# Tuning a minibinder against the endoribonuclease Nob1

The target is Nob1 from Candidatus Prometheoarchaeum syntrophicum: MKPNFNILNFVILDNTAFVSNLDPNQLFHQNPEICFYITSSVYDEALANPRSSQRIEIAEVQQVLKVRDPMPESLKIVSDIAEETGDIAALSKTDQEIMALYLDLINDFPEQKGLLISDDYSVQNTCVQLKIPYYSFQKQGIKKSIKWEIYCPNCFEIFSPRLLGKECDHCGATLKRRAFRGKRRKL

The starting binder has 65 residues: QNSDEYLRERAEEMIEELEERGYHEQAQYLRQAYNTGDVNAIASAIIIILGSLMESELFYHFTYQ

Predicted complex (target, then binder):
Amino acid sequence: MKPNFNILNFVILDNTAFVSNLDPNQLFHQNPEICFYITSSVYDEALANPRSSQRIEIAEVQQVLKVRDPMPESLKIVSDIAEETGDIAALSKTDQEIMALYLDLINDFPEQKGLLISDDYSVQNTCVQLKIPYYSFQKQGIKKSIKWEIYCPNCFEIFSPRLLGKECDHCGATLKRRAFRGKRRKL
Amino acid sequence: QNSDEYLRERAEEMIEELEERGYHEQAQYLRQAYNTGDVNAIASAIIIILGSLMESELFYHFTYQ
Repeated sequence: MKPNFNILNFVILDNTAFVSNLDPNQLFHQNPEICFYITSSVYDEALANPRSSQRIEIAEVQQVLKVRDPMPESLKIVSDIAEETGDIAALSKTDQEIMALYLDLINDFPEQKGLLISDDYSVQNTCVQLKIPYYSFQKQGIKKSIKWEIYCPNCFEIFSPRLLGKECDHCGATLKRRAFRGKRRKL
Repeated sequence: QNSDEYLRERAEEMIEELEERGYHEQAQYLRQAYNTGDVNAIASAIIIILGSLMESELFYHFTYQ
């Protein structure tokens, strides 16, 4: 007897669904009322990997997965929020795209409920600010949302989050991140 | 296979929490999937349970703690 409590309409998958013991074809057959989405970047990565290439081709032929890319407006919203959280340099283009796709789907289908699957801590941290429901299957996710600030450990100046891992323009030290603790009177 | 072990342990924790909070149908559903030993059945059951809880405080408990 099927449970009568599912209200989920879509799931967004990242690349790990295709290289693990999880099989999107089996997930779809167990949950045919749920639409499973990937981006073209995720699709290309899965197709290039010999371990997953047949799995992704079967899923496409059987129409188990929908391949959809986000609009530029949603990508900008994601990048702006990731800059505020300090995650922007840690997020790949693919990471930003799957979050932006969620925003597009909710914009197009505002009554639907969706879930984003990601094990990446920077994705999860950004999802908290974007109000994107997410879950992690392959390792423990974040326990607490963190706002990051980017600083020089030698000069203590604050820098744009886009500069994480780059060199301080005063002294050449590699810029690092730390948990933002509110306003500071100096540094 | 460490990810399979993580998923099984996560499912055990969810079953206990669901039972403690009175979500007995959800707990039974996840327990049935867990007992198959099939990681795809477990992942599918978790997705369905999370969908059913999306408007409750328990969803945030499972994603933020």

The binder's third helix lies across target residues Leu22, Tyr135 and Phe137. Its second helix meets the target's Pro3 and Phe5, its first reaches Gln138 to Gln140, and its fourth covers Leu115, Pro133 and Tyr134.

All structures and binding effects here are inferred by computation, not observed. Each round mutates the baseline, meaning the best binder so far.

## Round 1

With isoleucine in place of Gly51, leucine in place of Ser52 and methionine in place of Phe59, the predicted interaction is greatly weakened.

Ile51 and Leu52, in helix 3, add bulk around target Phe5, which loses contact with binder Gln26 and Tyr29. In helix 4, Met59 gives up the old ring's contact with target Leu115. Crowding or lost packing could be responsible. The baseline stays.

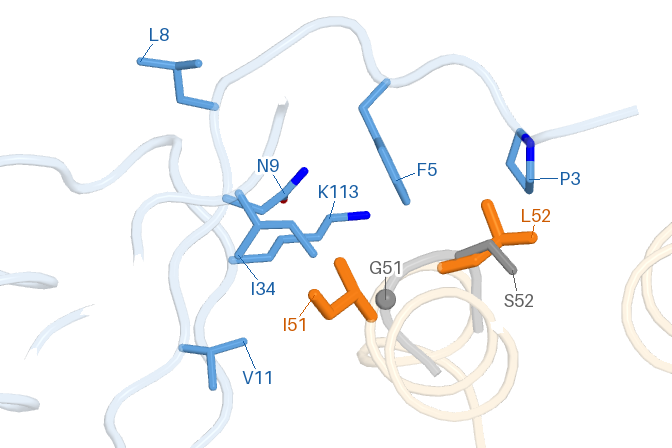
Ile51 and Leu52 near target Pro3, Phe5 and Ile34, with old side chains gray, new ones orange and target residues blue. Only one of the repeated predictions is pictured each time, with dashes for its possible hydrogen bonds; only those that persist from model to model count as bonds in the text.

## Round 2

With glutamate in place of Arg21 and lysine in place of Ala43, the binder's hold is expected to loosen sharply.

Arg21, in helix 1, has no lasting target contact, while Ala43, in helix 3, rests against target Leu22 and Phe137. The variant cannot be placed reliably, so neither mutation can be singled out. Both are dropped.

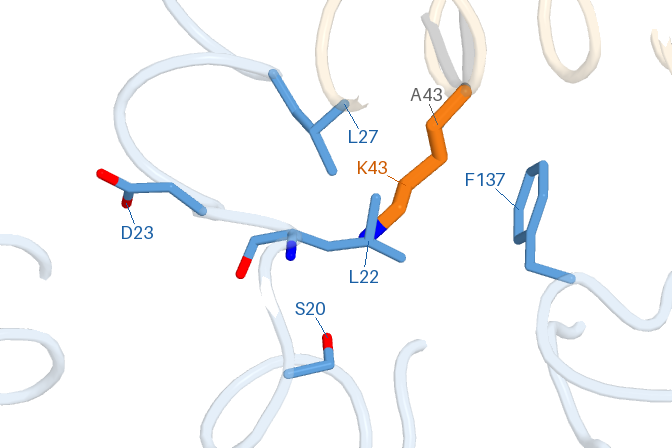
Lys43 overlaid on the earlier pose, near target Leu22 and Phe137.

## Round 3

Aspartate in place of Glu57, tyrosine in place of His61 and glutamine in place of Thr63 are together predicted to stabilize binding.

All lie in helix 4. Positions 57 and 61, previously free, now graze the target around Pro161, putting an acid near target Arg162. Gln63 lies against target Tyr134, where threonine made a backbone hydrogen bond. A better-seated helix may explain the gain, and this variant becomes the baseline.

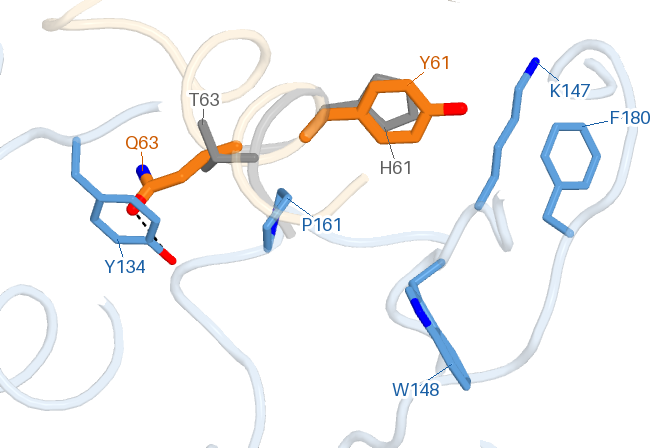
Gln63 and Tyr61 near target Tyr134 and Pro161, with the old binder overlaid on the new pose.

## Round 4

The form with tryptophan in place of Tyr6 and leucine in place of Glu16 performs on a par with the baseline in the prediction.

Both sit in helix 1. The larger ring keeps target Gln138 and trades Lys139 for Phe137, apparently an even exchange. Position 16 makes no stable contact either way. Neither mutation is kept.

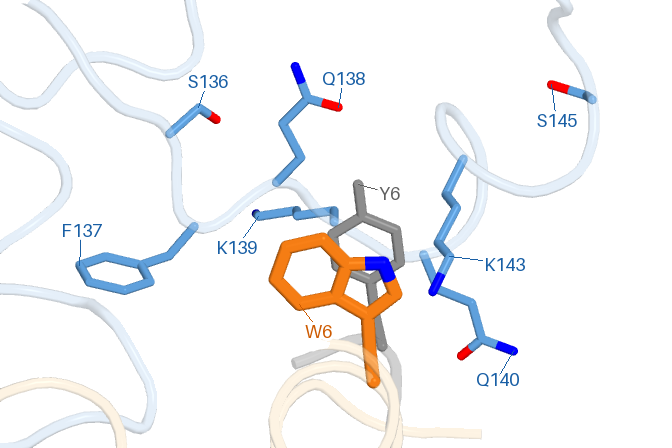
Trp6 beside target Phe137, Gln138 and Lys139.

## Round 5

The model suggests that lysine in place of Ala43, with asparagine in place of Gln65, leaves affinity higher than before.

Lys43 retains alanine's contacts with target Leu22 and Phe137 and adds a hydrogen bond to the target's Asn21 backbone. Lysine suits such a spot, having a greasy stem and a polar tip. At the binder's tail, Gln65 only brushed target Lys147, whereas Asn65 nestles against Lys147 and Trp148 and bonds to the latter's backbone. Binder Glu13 also gains a salt bridge to target Lys147. The pair shares the credit and joins the baseline.

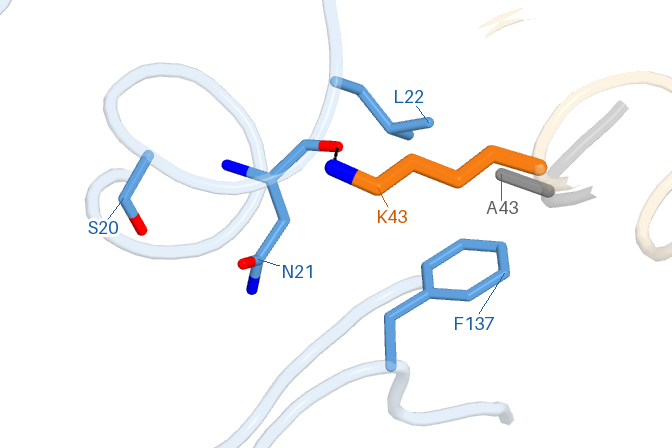
Lys43 among target Asn21, Leu22 and Phe137.

## Round 6

In the variant with valine in place of Ile48 and alanine in place of Ser52, the modelled interaction is preserved.

In helix 3, the shorter Val48 swaps target Phe5 and Asn31 for Pro3 and Asn6. Ala52 still touches Phe5, suggesting that serine's hydroxyl is dispensable. The baseline is unchanged.

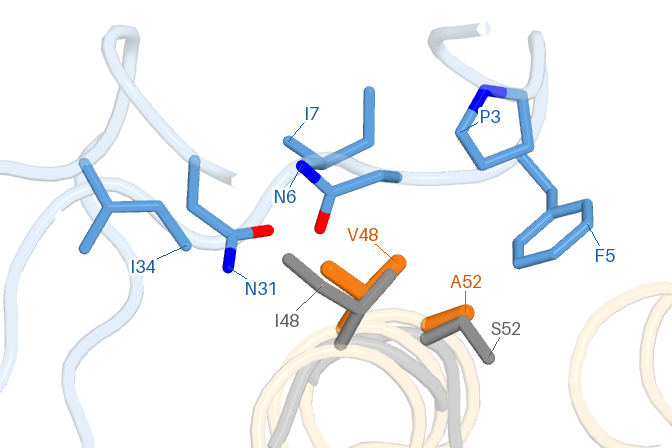
Val48 and Ala52 near target Pro3, Phe5 and Asn6.

## Round 7

Given threonine in place of Asn2, glutamate in place of Gln26 and lysine in place of Ala41, the binder's grip is expected to hold.

In helix 2, Glu26 meets target Phe5 as the similarly shaped glutamine did. Position 2, in helix 1, stays clear of the target, and position 41, in helix 3, still only skims target Gln30. None is adopted.

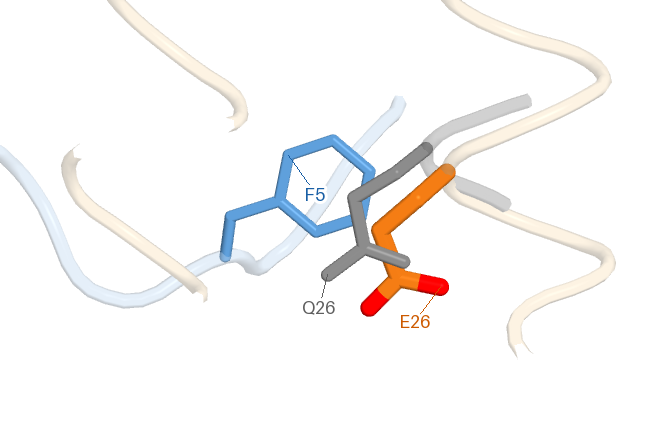
Glu26 beside target Phe5.

## Round 8

Lysine in place of Arg10, arginine in place of Glu20 and valine in place of Ile48 are computed to be neutral for binding.

In helix 1, Lys10 loses arginine's hydrogen bonds to target Tyr135 and Ser136, and position 20 loses a faint contact with target Lys183. Val48 keeps target Phe5. The contacts do not explain why the lost bonds cost so little. The baseline stands.

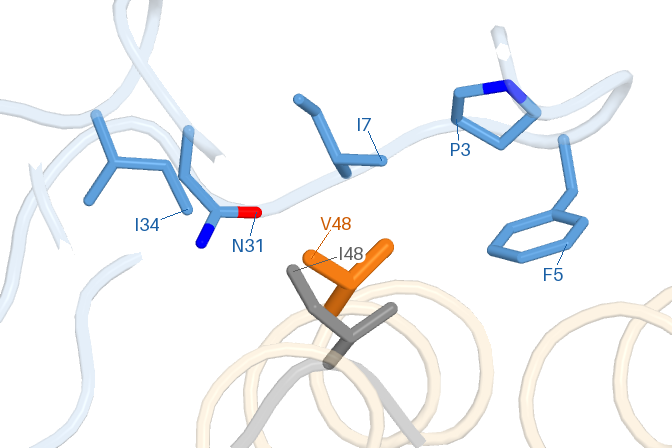
Val48 near target Phe5 and Ile7.

## Round 9

The form with glutamate in place of Arg21 and alanine in place of Ser52 is predicted to perform far worse than the baseline.

The binder shifts, parting Ala52 from target Phe5, Lys43 from target Asn21, and Glu13 from target Lys147. Since Ala52 was tolerated in round 6, suspicion falls on Glu21, although neither it nor arginine holds a target contact. Both mutations are discarded.

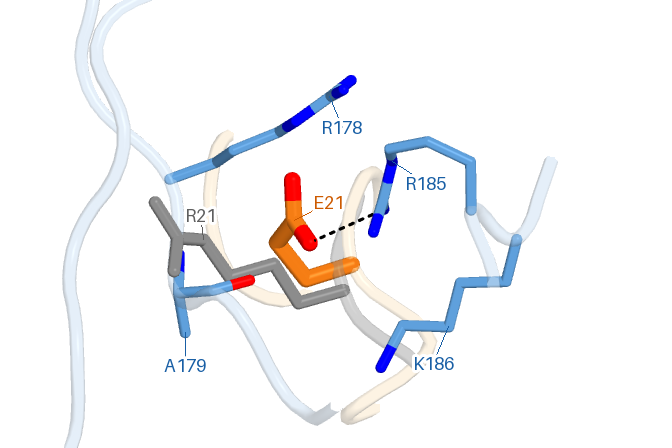
Glu21 with target Arg178, Arg185 and Lys186, the old binder overlaid on the new pose.

## Round 10

The model suggests that glutamine in place of Glu13, methionine in place of Ser52 and arginine in place of Tyr60 leave affinity far lower.

No dependable pose emerges. Gln13 lacks the charge that paired with target Lys147, and Met52 adds bulk beside target Phe5. In helix 4, Arg60 puts a positive charge where a ring lay against target Pro161 and Arg162. Any could contribute, and none is kept.

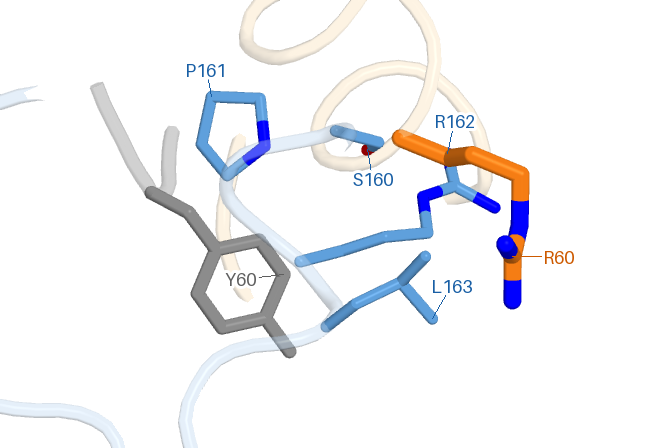
Arg60 overlaid on the earlier pose, near target Pro161 and Arg162.

## Round 11

In the variant with leucine in place of Tyr29, valine in place of Gln63 and aspartate in place of Asn65, the predicted interaction is weakened.

Leu29, in helix 2, keeps target Phe5 but loses Pro3. Val63 still touches target Tyr134 but no longer bonds to its backbone, and Asp65 leaves target Lys147 and Trp148. These losses plausibly add up, and the baseline remains.

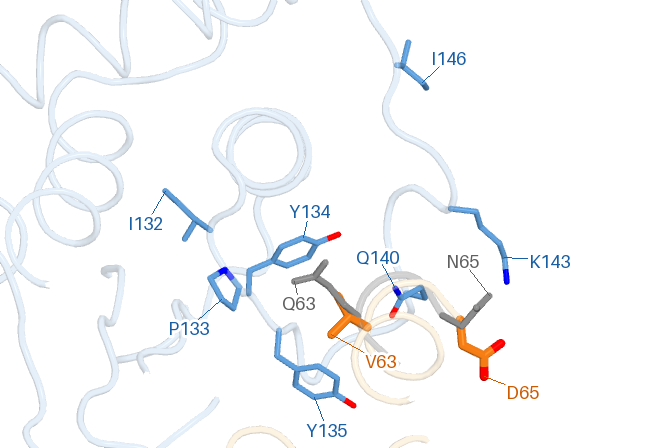
Asp65 and Val63 near target Tyr134, Gln140 and Lys143.

## Round 12

With glutamate in place of both Arg21 and Gln26, the binder's hold is expected to loosen severely.

The model cannot settle on a placement. Glu26, beside target Phe5, was tolerated in round 7, whereas every variant carrying Glu21 fares badly. Reversing that charge may disturb the binder's own fold or electrostatics, but the contacts cannot say. The pair is dropped.

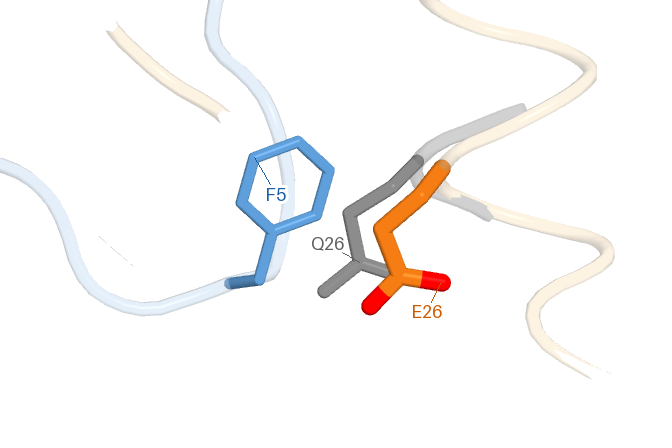
Glu26 overlaid on the earlier pose, beside target Phe5.

## Round 13

Methionine in place of Glu9, arginine in place of Ala41 and phenylalanine in place of Leu50 are predicted to be strongly destabilizing for binding.

Met9, in helix 1, forfeits a salt bridge to target Lys144, and binder Glu13 loses its own to Lys147. In helix 3, Arg41 stays peripheral, while Phe50 keeps target Tyr135 and adds Leu115. Lost charge pairing or crowding by the ring may outweigh that addition. The baseline is retained.

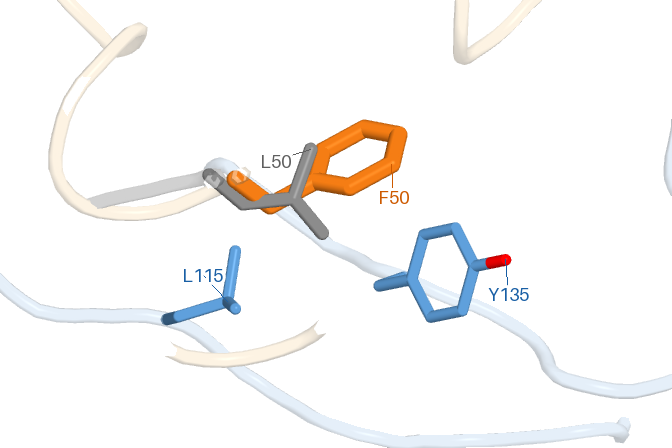
Phe50 beside target Leu115 and Tyr135.

## Round 14

The form with alanine in place of Glu25, asparagine in place of Asp57 and phenylalanine in place of Tyr60 performs far below the baseline in the prediction.

Its position on the target is uncertain. In the baseline, Glu25 of helix 2 touches target Phe5, Asp57 bonds to target Ser160 and Arg162, and Tyr60 covers target Pro161. Asparagine cannot form the salt bridge to Arg162, a plausible but unisolated cause. Nothing carries forward.

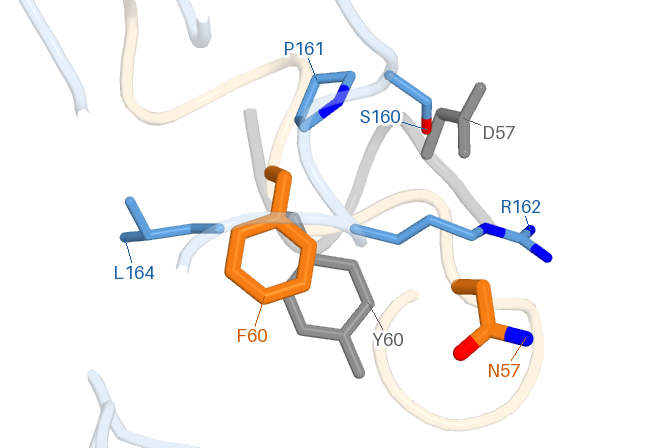
Phe60 and Asn57 overlaid on the earlier pose, near target Ser160, Pro161 and Arg162.

## Round 15

The model suggests that threonine in place of Tyr6, with glutamine in place of Lys43, leaves affinity much lower.

Thr6 keeps target Lys139 but loses Gln140 and the hydrogen bond to the Gly141 backbone. Gln43 bonds to target Tyr135 instead of Asn21. The binder shifts, and its Ile46 and Ile47 leave target Phe137. Shortening either side chain may remove an anchor, and neither mutation is kept.

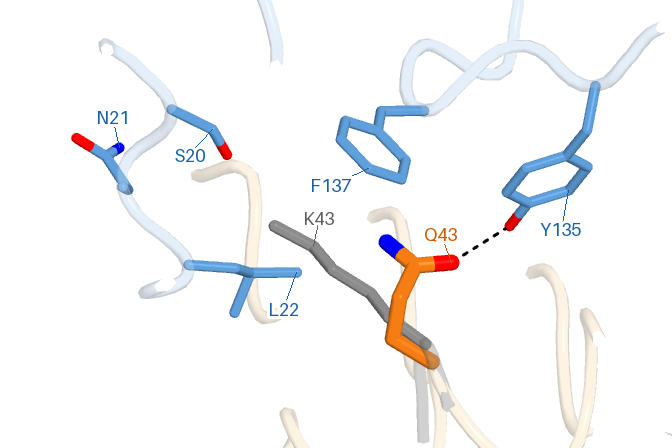
Gln43 among target Leu22, Tyr135 and Phe137.

## What this target wants

The best design comes from round 5 and is predicted to bind far better than the start. It carries Asp57, Tyr61, Gln63, Lys43 and Asn65: QNSDEYLRERAEEMIEELEERGYHEQAQYLRQAYNTGDVNAIKSAIIIILGSLMESDLFYYFQYN

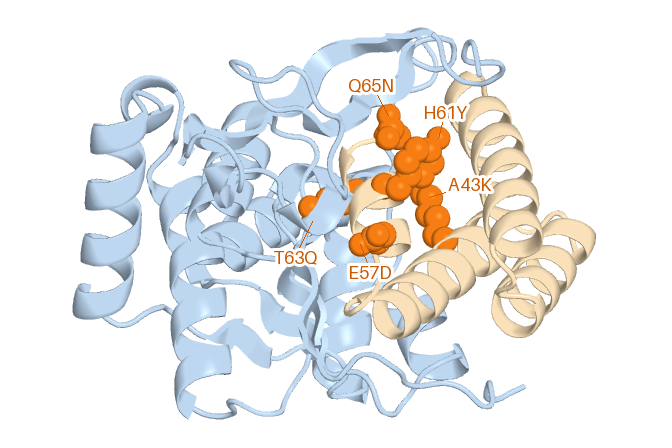
The final complex, with the target pale blue, the binder pale orange and mutated side chains as orange spheres.

The predictions favor a hydrophobic core, with binder Ile46, Ile47, Leu50, Met54 and Phe59 covering target Leu22, Leu115, Pro133, Tyr135 and Phe137. Around target Phe5, they favor binder Tyr29, isoleucine or valine at 48, and a small residue at 52.

At the rim, they favor acids at binder positions 9, 13 and 57, facing target Lys144, Lys147 and Arg162. Binder Lys43, Gln63 and Asn65 supply hydrogen bonds to the target backbone, while an aromatic ring suits position 6 and tyrosine suits 60.

They argue against glutamate at binder position 21, extra bulk at 50 to 52, and neutralizing the paired acids. Because mutations always come in groups, these preferences for individual positions remain inferences.